# Designing an antibody Fv against 8-oxo-dGTP diphosphatase

The binder covered a surface where exposed β-strands lie beside a helix near the target's C-terminus, with hydrophobic side chains in the middle and charged ones around the rim. The target was 8-oxo-dGTP diphosphatase from the Bacteroidota/Chlorobiota group. All structures and effects on binding described here came from computation, not experiment.

Target sequence: MTRAVVAVIHRNKQILVCQRGKNSRYALKWEFPGGKMEEGESTLECLKRELREELSIEVDGFDRHETSINHYEDGGTFEVTYCFVSRFHGTPKNNVFERILWTSLAELRSLDILSGNKPFVDLLREEDLKPS

Starting Fv: VH: EVQLVQSGAEVKKPGSSVKVSCKASGGYQSFSYHSWVRQAPGQGLEWMGGIVIRRSKANYAQKFQGRVTITADESTSTAYMELSSLRSEDTAVYYCARSNFFVFAIESWGQGTLVTVSS VL: NFMLTQPHSVSESPGKTVTISCTRSSGNIGRNPVYWYQQRPGSAPTTVIYRLDDRRSGVPDRFSGSIDSSSNSASLTISGLKTEDEADYYCQSAEFFRGYAVFGGGTKLTVL

Folding the sequences together gives this model.
Amino acid sequence: MTRAVVAVIHRNKQILVCQRGKNSRYALKWEFPGGKMEEGESTLECLKRELREELSIEVDGFDRHETSINHYEDGGTFEVTYCFVSRFHGTPKNNVFERILWTSLAELRSLDILSGNKPFVDLLREEDLKPS
Amino acid sequence: EVQLVQSGAEVKKPGSSVKVSCKASGGYQSFSYHSWVRQAPGQGLEWMGGIVIRRSKANYAQKFQGRVTITADESTSTAYMELSSLRSEDTAVYYCARSNFFVFAIESWGQGTLVTVSS
Amino acid sequence: NFMLTQPHSVSESPGKTVTISCTRSSGNIGRNPVYWYQQRPGSAPTTVIYRLDDRRSGVPDRFSGSIDSSSNSASLTISGLKTEDEADYYCQSAEFFRGYAVFGGGTKLTVL
Repeated sequence: MTRAVVAVIHRNKQILVCQRGKNSRYALKWEFPGGKMEEGESTLECLKRELREELSIEVDGFDRHETSINHYEDGGTFEVTYCFVSRFHGTPKNNVFERILWTSLAELRSLDILSGNKPFVDLLREEDLKPS
Repeated sequence: EVQLVQSGAEVKKPGSSVKVSCKASGGYQSFSYHSWVRQAPGQGLEWMGGIVIRRSKANYAQKFQGRVTITADESTSTAYMELSSLRSEDTAVYYCARSNFFVFAIESWGQGTLVTVSS
Repeated sequence: NFMLTQPHSVSESPGKTVTISCTRSSGNIGRNPVYWYQQRPGSAPTTVIYRLDDRRSGVPDRFSGSIDSSSNSASLTISGLKTEDEADYYCQSAEFFRGYAVFGGGTKLTVL
């Protein structure tokens, strides 16, 4: 099963979300930044690499994480680790996405998000978006 | 780690009901799924149902639909299982089990609650 | 709905390797993880976490799990078998969006 690490980057009760490119798998769907783990890579190593590549930001760690088995409409299945990130260095730059957006939790729920993330987003509350 | 402590053993008569509690403590519990699993004497593990604490939405095994009610109190981190119309074949150890909602891997087991149904 | 079938019992000598099978009756076993639980007589079950998450369980590295899609089965392998490994072992799988779990019938491991 493919393993992925994604970041729930938050500040001031807002979450940084990213829109997939129009020519990608699941085109134009909204997701959290991150990607597939490479062989031998730890969760934190993957998180650092993906955030550096996709957003030009550096993180020292994450506050906590939750793991999920995500199922998608095309039959895809991923083991996804959601890392909560309240602190980062640098200003997020969009290096790979169609768009990036700081959004409230309520607005996130109204976006066309990747179906695999819907159960996680449905359970998420503002109290989860606090610095550790 | 999350610890699960269940209510004590019970002796019940046929036709009555039993309500077993399971209090979770320690660890982060925001996405907890609590399952109830029973084991009759000399038998294997049997999943009865479970509940997502944050949603208070329960799912039940077909065998127990209509006889089991699973509830939760998020403020006390406690799940409950009530089994009605008890029969002698309901004599078993009842375990609560905690997992992350999205994975179903049981991370913690309660100590078990013996329910004996006899006349 | 599906069933998970395990052998009723297996046995092997200390120091050897044993494999316990878990076969799914319908649907692809590889679409959902398969988990294993150990239960010693008179005790609650405990989770056997194969290598994927070793940091959390204290489960020895000699316990490992695998999936074989061609036989639609999962296996628990215990190497370097010790007398304290004598227990009942259960596999478990789920239908995630239905919130529905299934245990195998259990396997009694005897260490001779």

Binder residues carry H: (heavy chain) or L: (light chain), and unprefixed residues belong to the target. Numbering is sequential along each chain. Each variant was built on, and compared with, the working design, meaning the best one so far.

## H:Y28L and H:S30D

In CDR-H1, H:Tyr28 lay against Arg64 and hydrogen-bonded to Asp128, which H:Ser30 grazed. Carrying these mutations, the binder was predicted to attach less firmly. H:Leu28 found no lasting contact, while H:Asp30 formed a salt bridge with Arg64 but sat near Glu66 and Asp128. Repulsion, the lost tyrosine contacts or both may have outweighed the new bridge.

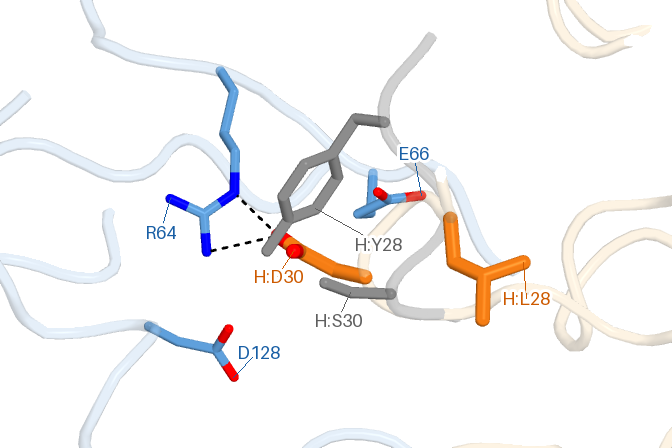
H:Y28L and H:S30D near Arg64, Glu66 and Asp128, with old side chains gray, new ones orange and target residues blue. Each close-up shows one of several predicted models, with close polar atoms joined by dashes; the description keeps to bonds found in a majority of the models.

## H:F102N and L:R31A

H:Phe102 in CDR-H3 rested on Ser68, Pro119, Phe120 and Leu123, its backbone bonded to that of Ile69. L:Arg31 in CDR-L1 brushed Met1, His71, Gly75 and Thr77. The mutations left the complex's predicted stability about unchanged and were not kept. H:Asn102 hydrogen-bonded to Ser68 and the Ile69 backbone, and L:Ala31 only grazed His71. Neighbouring H:Phe101 took over Ser68, Pro119 and Phe120, probably compensating for the missing ring.

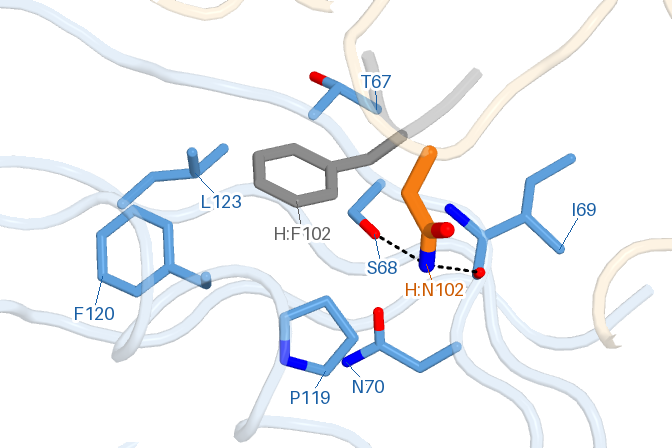
H:F102N with Ser68, Ile69, Pro119, Phe120 and Leu123.

## H:F31S and H:R54D

H:Phe31 in CDR-H1 pressed against Glu66, Phe120 and Leu123. H:Arg54 in CDR-H2 hydrogen-bonded to the Leu123 backbone, contacted Arg125 and formed salt bridges with Glu127 and Asp128. In predicted binding, this pair fell far short of the working design. No reliable pose emerged, plausibly because a hydrophobic anchor was gone and an aspartate would face an acidic patch.

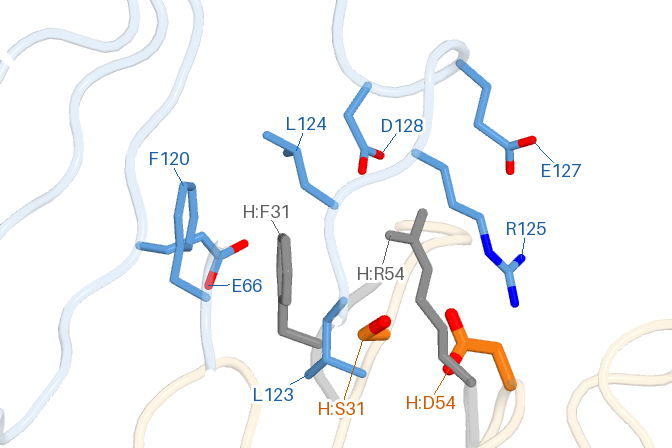
H:F31S and H:R54D laid onto the earlier design's pose, with Phe120, Leu123, Glu127 and Asp128.

## H:F102L and H:V103N

H:Phe102 spanned strand and helix, while H:Val103 only skimmed Thr67, Ser68 and Ile69. This variant was a keeper: predicted to bind better, it became the working design. H:Leu102 retained the contacts with Ser68, Ile69, Pro119 and Phe120 and added a hydrogen bond from its backbone to Ser68. H:Asn103 bonded to the Thr67 backbone, and H:Ser30 to Asp128. The pair apparently added polar bonds along the strand while preserving most of the hydrophobic cover.

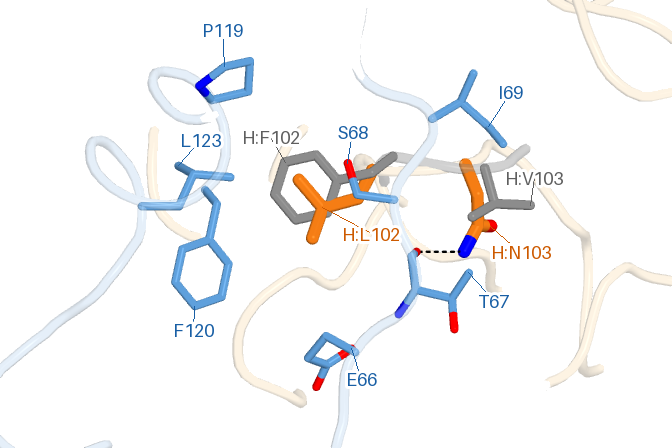
H:F102L and H:V103N with Thr67, Ser68, Ile69, Pro119 and Phe120.

## L:R31D and L:F96V

L:Arg31 made glancing contacts around His71, and L:Phe96 in CDR-L3 covered Ile69 and His71. With these mutations, the binder was expected to hold less firmly. L:Asp31 remained peripheral, and L:Val96 reached only Ile69, suggesting that valine was too short to replace the ring.

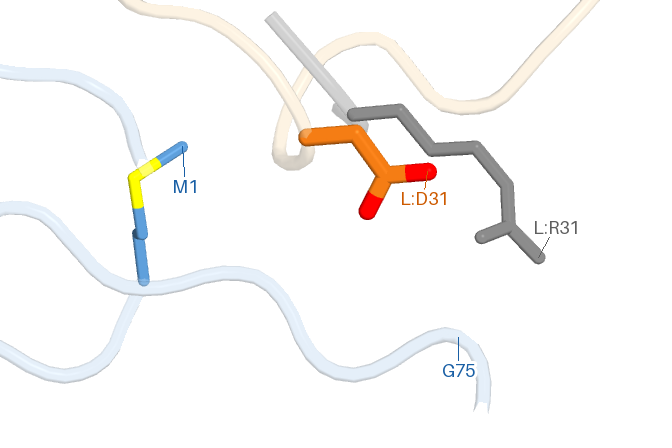
L:R31D near Met1 and Gly75.

## H:L102E and L:F96D

H:Leu102 sat on Ser68, Pro119 and Phe120, and L:Phe96 on Ile69 and His71. The mutations greatly destabilized the modelled complex. The pose shifted, and both new side chains made only faint contact. Carboxylates are costly to remove from water, which probably made them poor partners for these largely nonpolar patches.

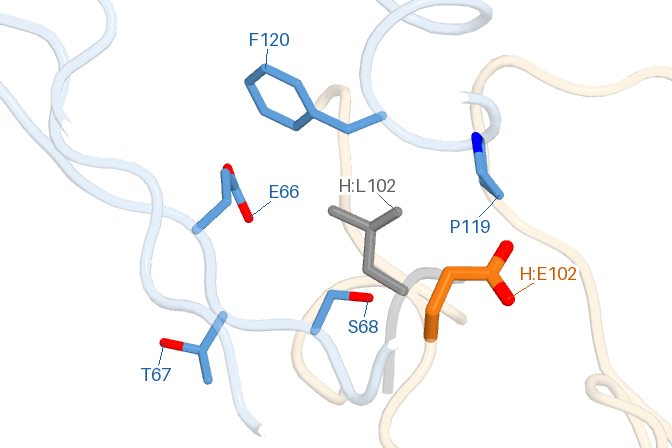
H:L102E with Glu66, Ser68, Pro119 and Phe120.

## H:L102Y and L:D54Q

H:Leu102 lay between Ser68 and the helix, while L:Asp54 in CDR-L2 touched Ser42 and bonded to the Thr43 backbone. This pair was computed to underperform the working design by a wide margin. H:Tyr102 had no stable contact, and L:Gln54 merely brushed Arg3. Since phenylalanine had fitted at H:102, tyrosine's hydroxyl may have been hard to accommodate, though the lost light-chain contacts could also have mattered.

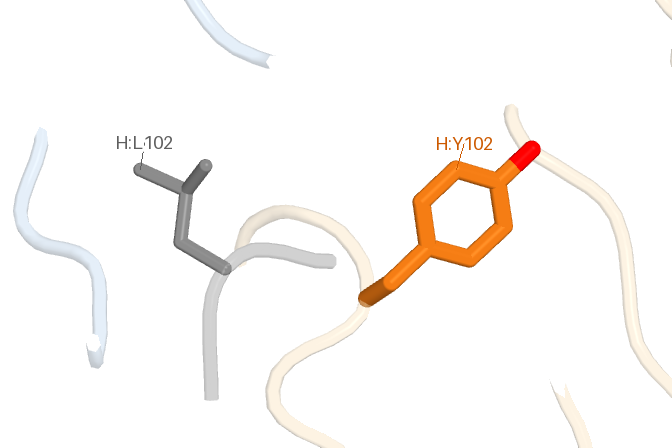
H:L102Y, with the old binder laid onto the new pose and no target residue close enough to draw.

## H:F101V and L:Y100I

H:Phe101 leaned on Leu123, whereas L:Tyr100 in CDR-L3 had no consistent contact. Predicted to bind better, this variant was kept as the working design. H:Val101 hardly reached Leu123, L:Ile100 stayed off the target, and L:Leu52 gained contact with Glu79. These contacts did not clearly explain the gain.

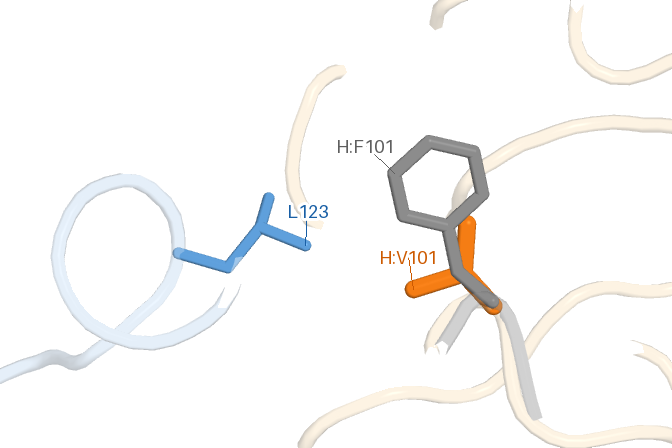
H:F101V beside Leu123.

## L:R31D and L:P33Y

In CDR-L1, the L:Arg31 backbone now hydrogen-bonded to His71, and L:Pro33 rested on Ile69. Carrying both mutations, the binder was predicted to attach more weakly. L:Tyr33 kept the Ile69 contact and bonded to Glu79, but L:Asp31 and L:Asn32 lacked the bonds to His71, and H:Leu102 left Pro119. Those losses probably exceeded what tyrosine added.

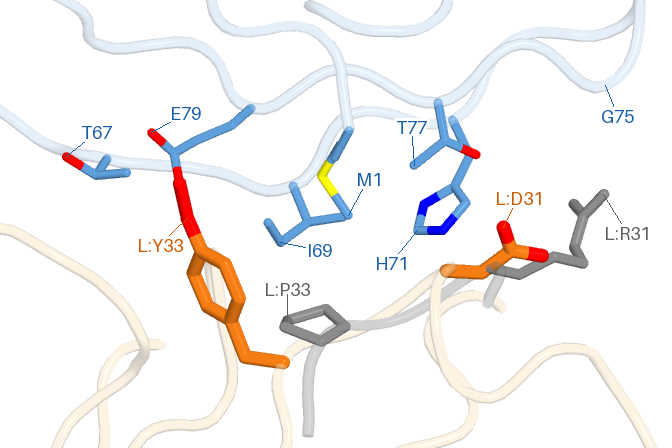
L:R31D and L:P33Y with Ile69, His71, Thr77 and Glu79.

## H:L102N and L:D53Q

H:Leu102 covered Ser68, Pro119 and Phe120, and L:Asp53 in CDR-L2 lay against Thr67. The computed outcome was a much less stable complex. H:Asn102 touched Pro119 and bonded to the Ile69 backbone, but the pose shifted, L:Gln53 disengaged, and heavy-chain bonds to Glu66 and Thr67 disappeared. Asparagine had been tolerated earlier beside H:Phe101, so perhaps the smaller H:Val101 could not cover Phe120 in its place. L:D53Q may also have contributed.

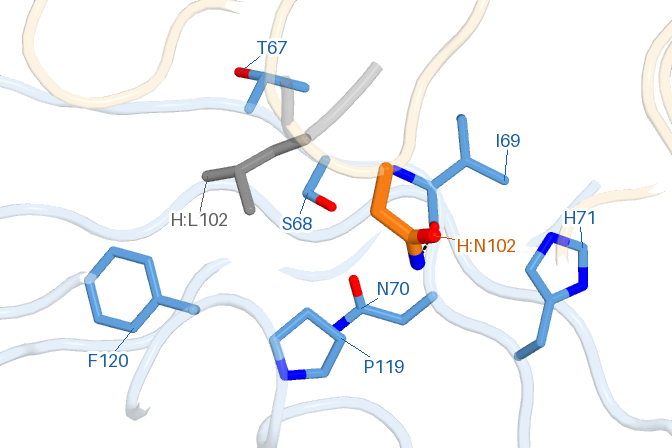
H:L102N with Ser68, Ile69, Pro119 and Phe120.

## L:P33Y and L:D54E

L:Pro33 contacted Ile69, and L:Asp54 hydrogen-bonded to Thr43. This set trailed the working design in predicted binding. L:Tyr33 again reached Glu79, but L:Leu52 lost Thr67 and Glu79, and L:Asn32 lost His71. The longer L:Glu54 found no partner. The bulky tyrosine may have unsettled its neighbours.

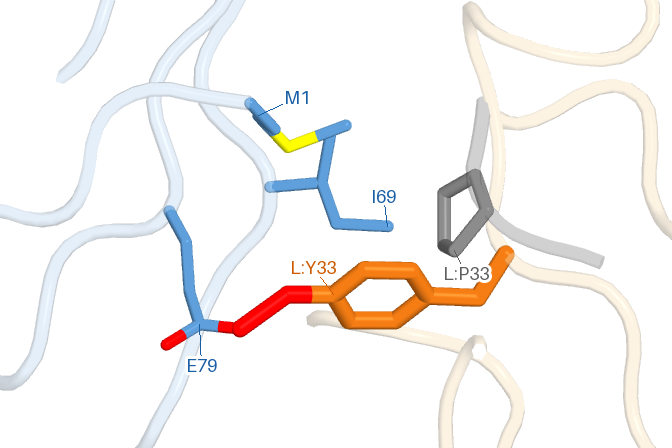
L:P33Y with Met1, Ile69 and Glu79.

## H:S32T and L:R31D

H:Ser32 in CDR-H1 had no persistent contact, while the L:Arg31 backbone bonded to His71. The variant was dropped, as it was predicted to bind worse. H:Thr32 remained unengaged, and neither L:Asp31 nor L:Asn32 bonded to His71. A new salt bridge from L:Arg51 to Glu79, which came with an approach to the like-charged Arg3, apparently did not compensate.

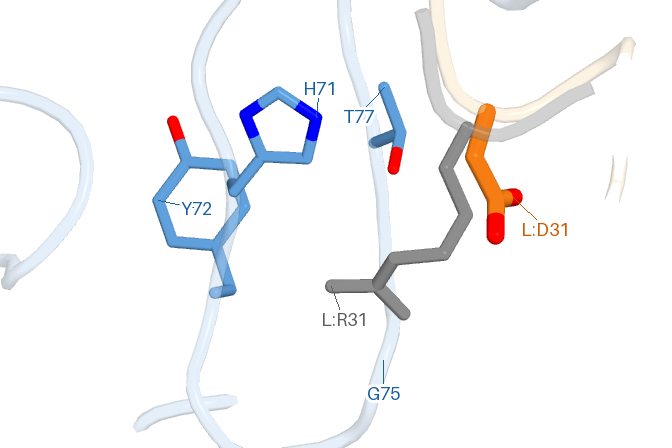
L:R31D with His71, Tyr72, Gly75 and Thr77.

## H:V52I and L:P33Y

H:Val52 in CDR-H2 touched Leu123, and L:Pro33 touched Ile69. With this pair, the binder was expected to attach less tightly. H:Ile52 preserved its contact and L:Tyr33 added Glu79, but light-chain bonds to His71 and Thr43 vanished. Every variant with L:Tyr33 had lost the bond from L:Asn32 to His71, suggesting that the rigid proline helped shape this loop.

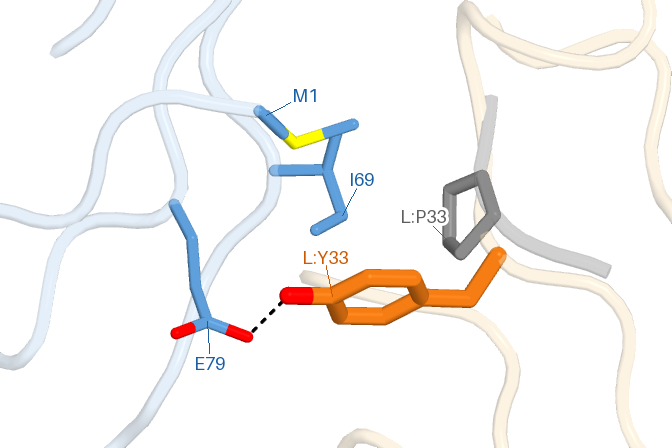
L:P33Y beside Met1, Ile69 and Glu79.

## L:G30L and L:F96V

L:Gly30 in CDR-L1 skimmed Met1 and Thr77, and L:Phe96 lay across Ile69 and His71. The mutations destabilized the modelled complex. L:Leu30 gained nothing, L:Val96 had no dependable contact, and L:Asn32 lost its bond to His71. Valine again seemed too small, although replacing a flexible glycine could also have strained CDR-L1.

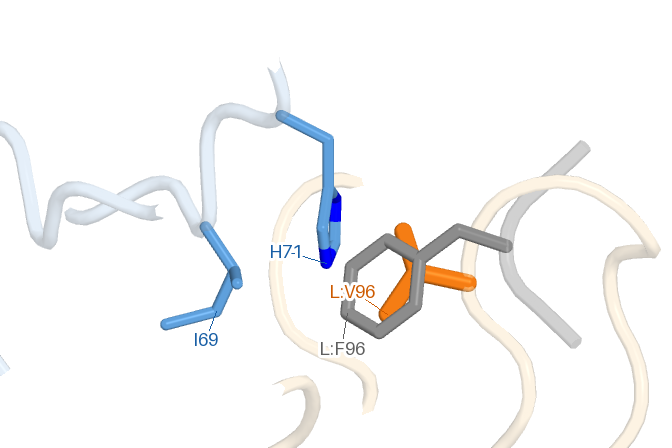
L:F96V with Ile69 and His71.

## H:R54L and H:N100R

H:Arg54 engaged Leu123, Arg125, Glu127 and Asp128, while H:Asn100 in CDR-H3 hydrogen-bonded to Glu66. This pair was predicted to perform far below the working design. H:Leu54 lay against Leu123 and Arg125, and H:Arg100 formed a salt bridge with Glu66. That bridge probably could not replace the polar network that leucine gave up.

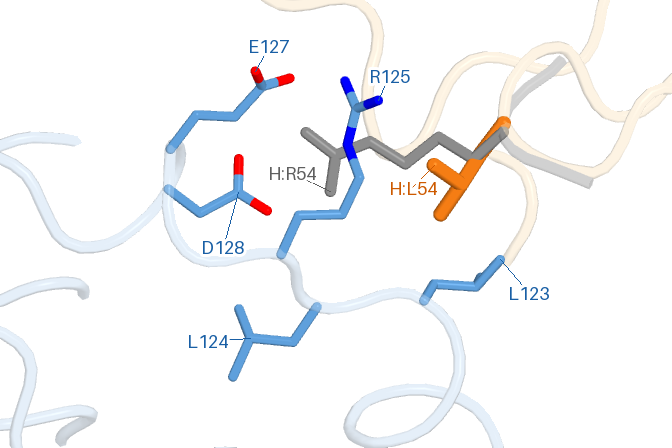
H:R54L with Leu123, Arg125, Glu127 and Asp128.

## H:V101L and L:F96H

H:Val101 grazed Leu123, and L:Phe96 covered Ile69 and His71. The variant was dropped, with much worse predicted binding. H:Leu101 made fuller contact with Leu123, but L:His96 held only His71, and L:Asn32 and L:Leu52 lost strand contacts. The more polar imidazole was probably a poor match for Ile69, though its effect was not isolated.

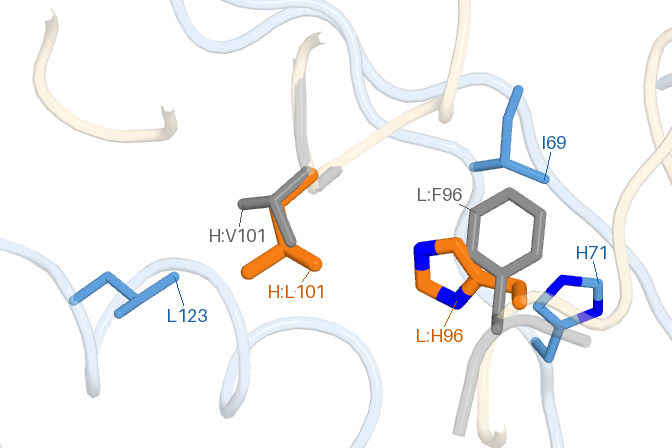
H:V101L and L:F96H with Ile69, His71 and Leu123.

## H:F31G and L:G30L

H:Phe31 sat against Glu66, Phe120 and Leu123, and L:Gly30 lightly touched Met1 and Thr77. Carrying these mutations, the binder was predicted to attach far less firmly. It could not be placed with confidence, leaving its contacts unknown. L:G30L had appeared before without that problem, so the missing phenyl ring was the likelier cause.

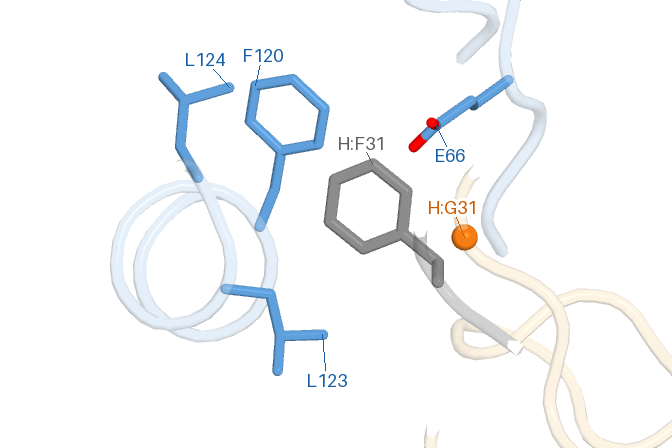
H:F31G with Glu66, Phe120, Leu123 and Leu124.

## The final design

The best design carried H:F101V, H:F102L, H:V103N and L:Y100I. It was predicted to bind far better than the starting Fv, with a confidently modelled interface.

Final Fv: VH: EVQLVQSGAEVKKPGSSVKVSCKASGGYQSFSYHSWVRQAPGQGLEWMGGIVIRRSKANYAQKFQGRVTITADESTSTAYMELSSLRSEDTAVYYCARSNVLNFAIESWGQGTLVTVSS VL: NFMLTQPHSVSESPGKTVTISCTRSSGNIGRNPVYWYQQRPGSAPTTVIYRLDDRRSGVPDRFSGSIDSSSNSASLTISGLKTEDEADYYCQSAEFFRGIAVFGGGTKLTVL

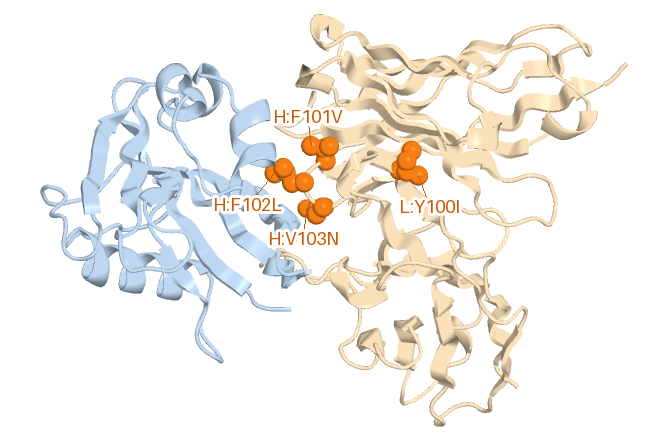
The whole final complex, with the target pale blue, the binder pale orange and side chains that differ from the start as orange spheres.

## What this target wants from a binder

Because mutations came in pairs, preferences at single positions remained inferences.

Over Pro119, Phe120 and Leu123, the predictions favored hydrophobic cover from an aromatic H:Phe31 and aliphatic H:Leu102 and H:Val52. A small valine sufficed at H:101 when leucine occupied H:102. At the rim, they favored complementary charges, with H:Arg54 facing Glu127 and Asp128. Framework H:Glu74 paired with Arg125 but was never varied.

Along the strand, the favored design made hydrogen bonds from H:Asn100 to Glu66, from H:Asn103 to the Thr67 backbone, and between the backbones of H:Leu102 and Ile69. Its light chain set L:Phe96 and a compact L:Pro33 against Ile69, held His71 through L:Arg31 and L:Asn32, and reached Thr43 with L:Asp54.

The predictions disfavored variants that removed the phenyl ring at H:31 or L:96, replaced H:Arg54, put aspartate at H:30 or L:31, or put tyrosine at L:33. A polar residue at H:102 was tolerated only when H:Phe101 took over the hydrophobic patch. A new salt bridge or hydrogen bond generally brought no predicted benefit when it came at the expense of these established contacts.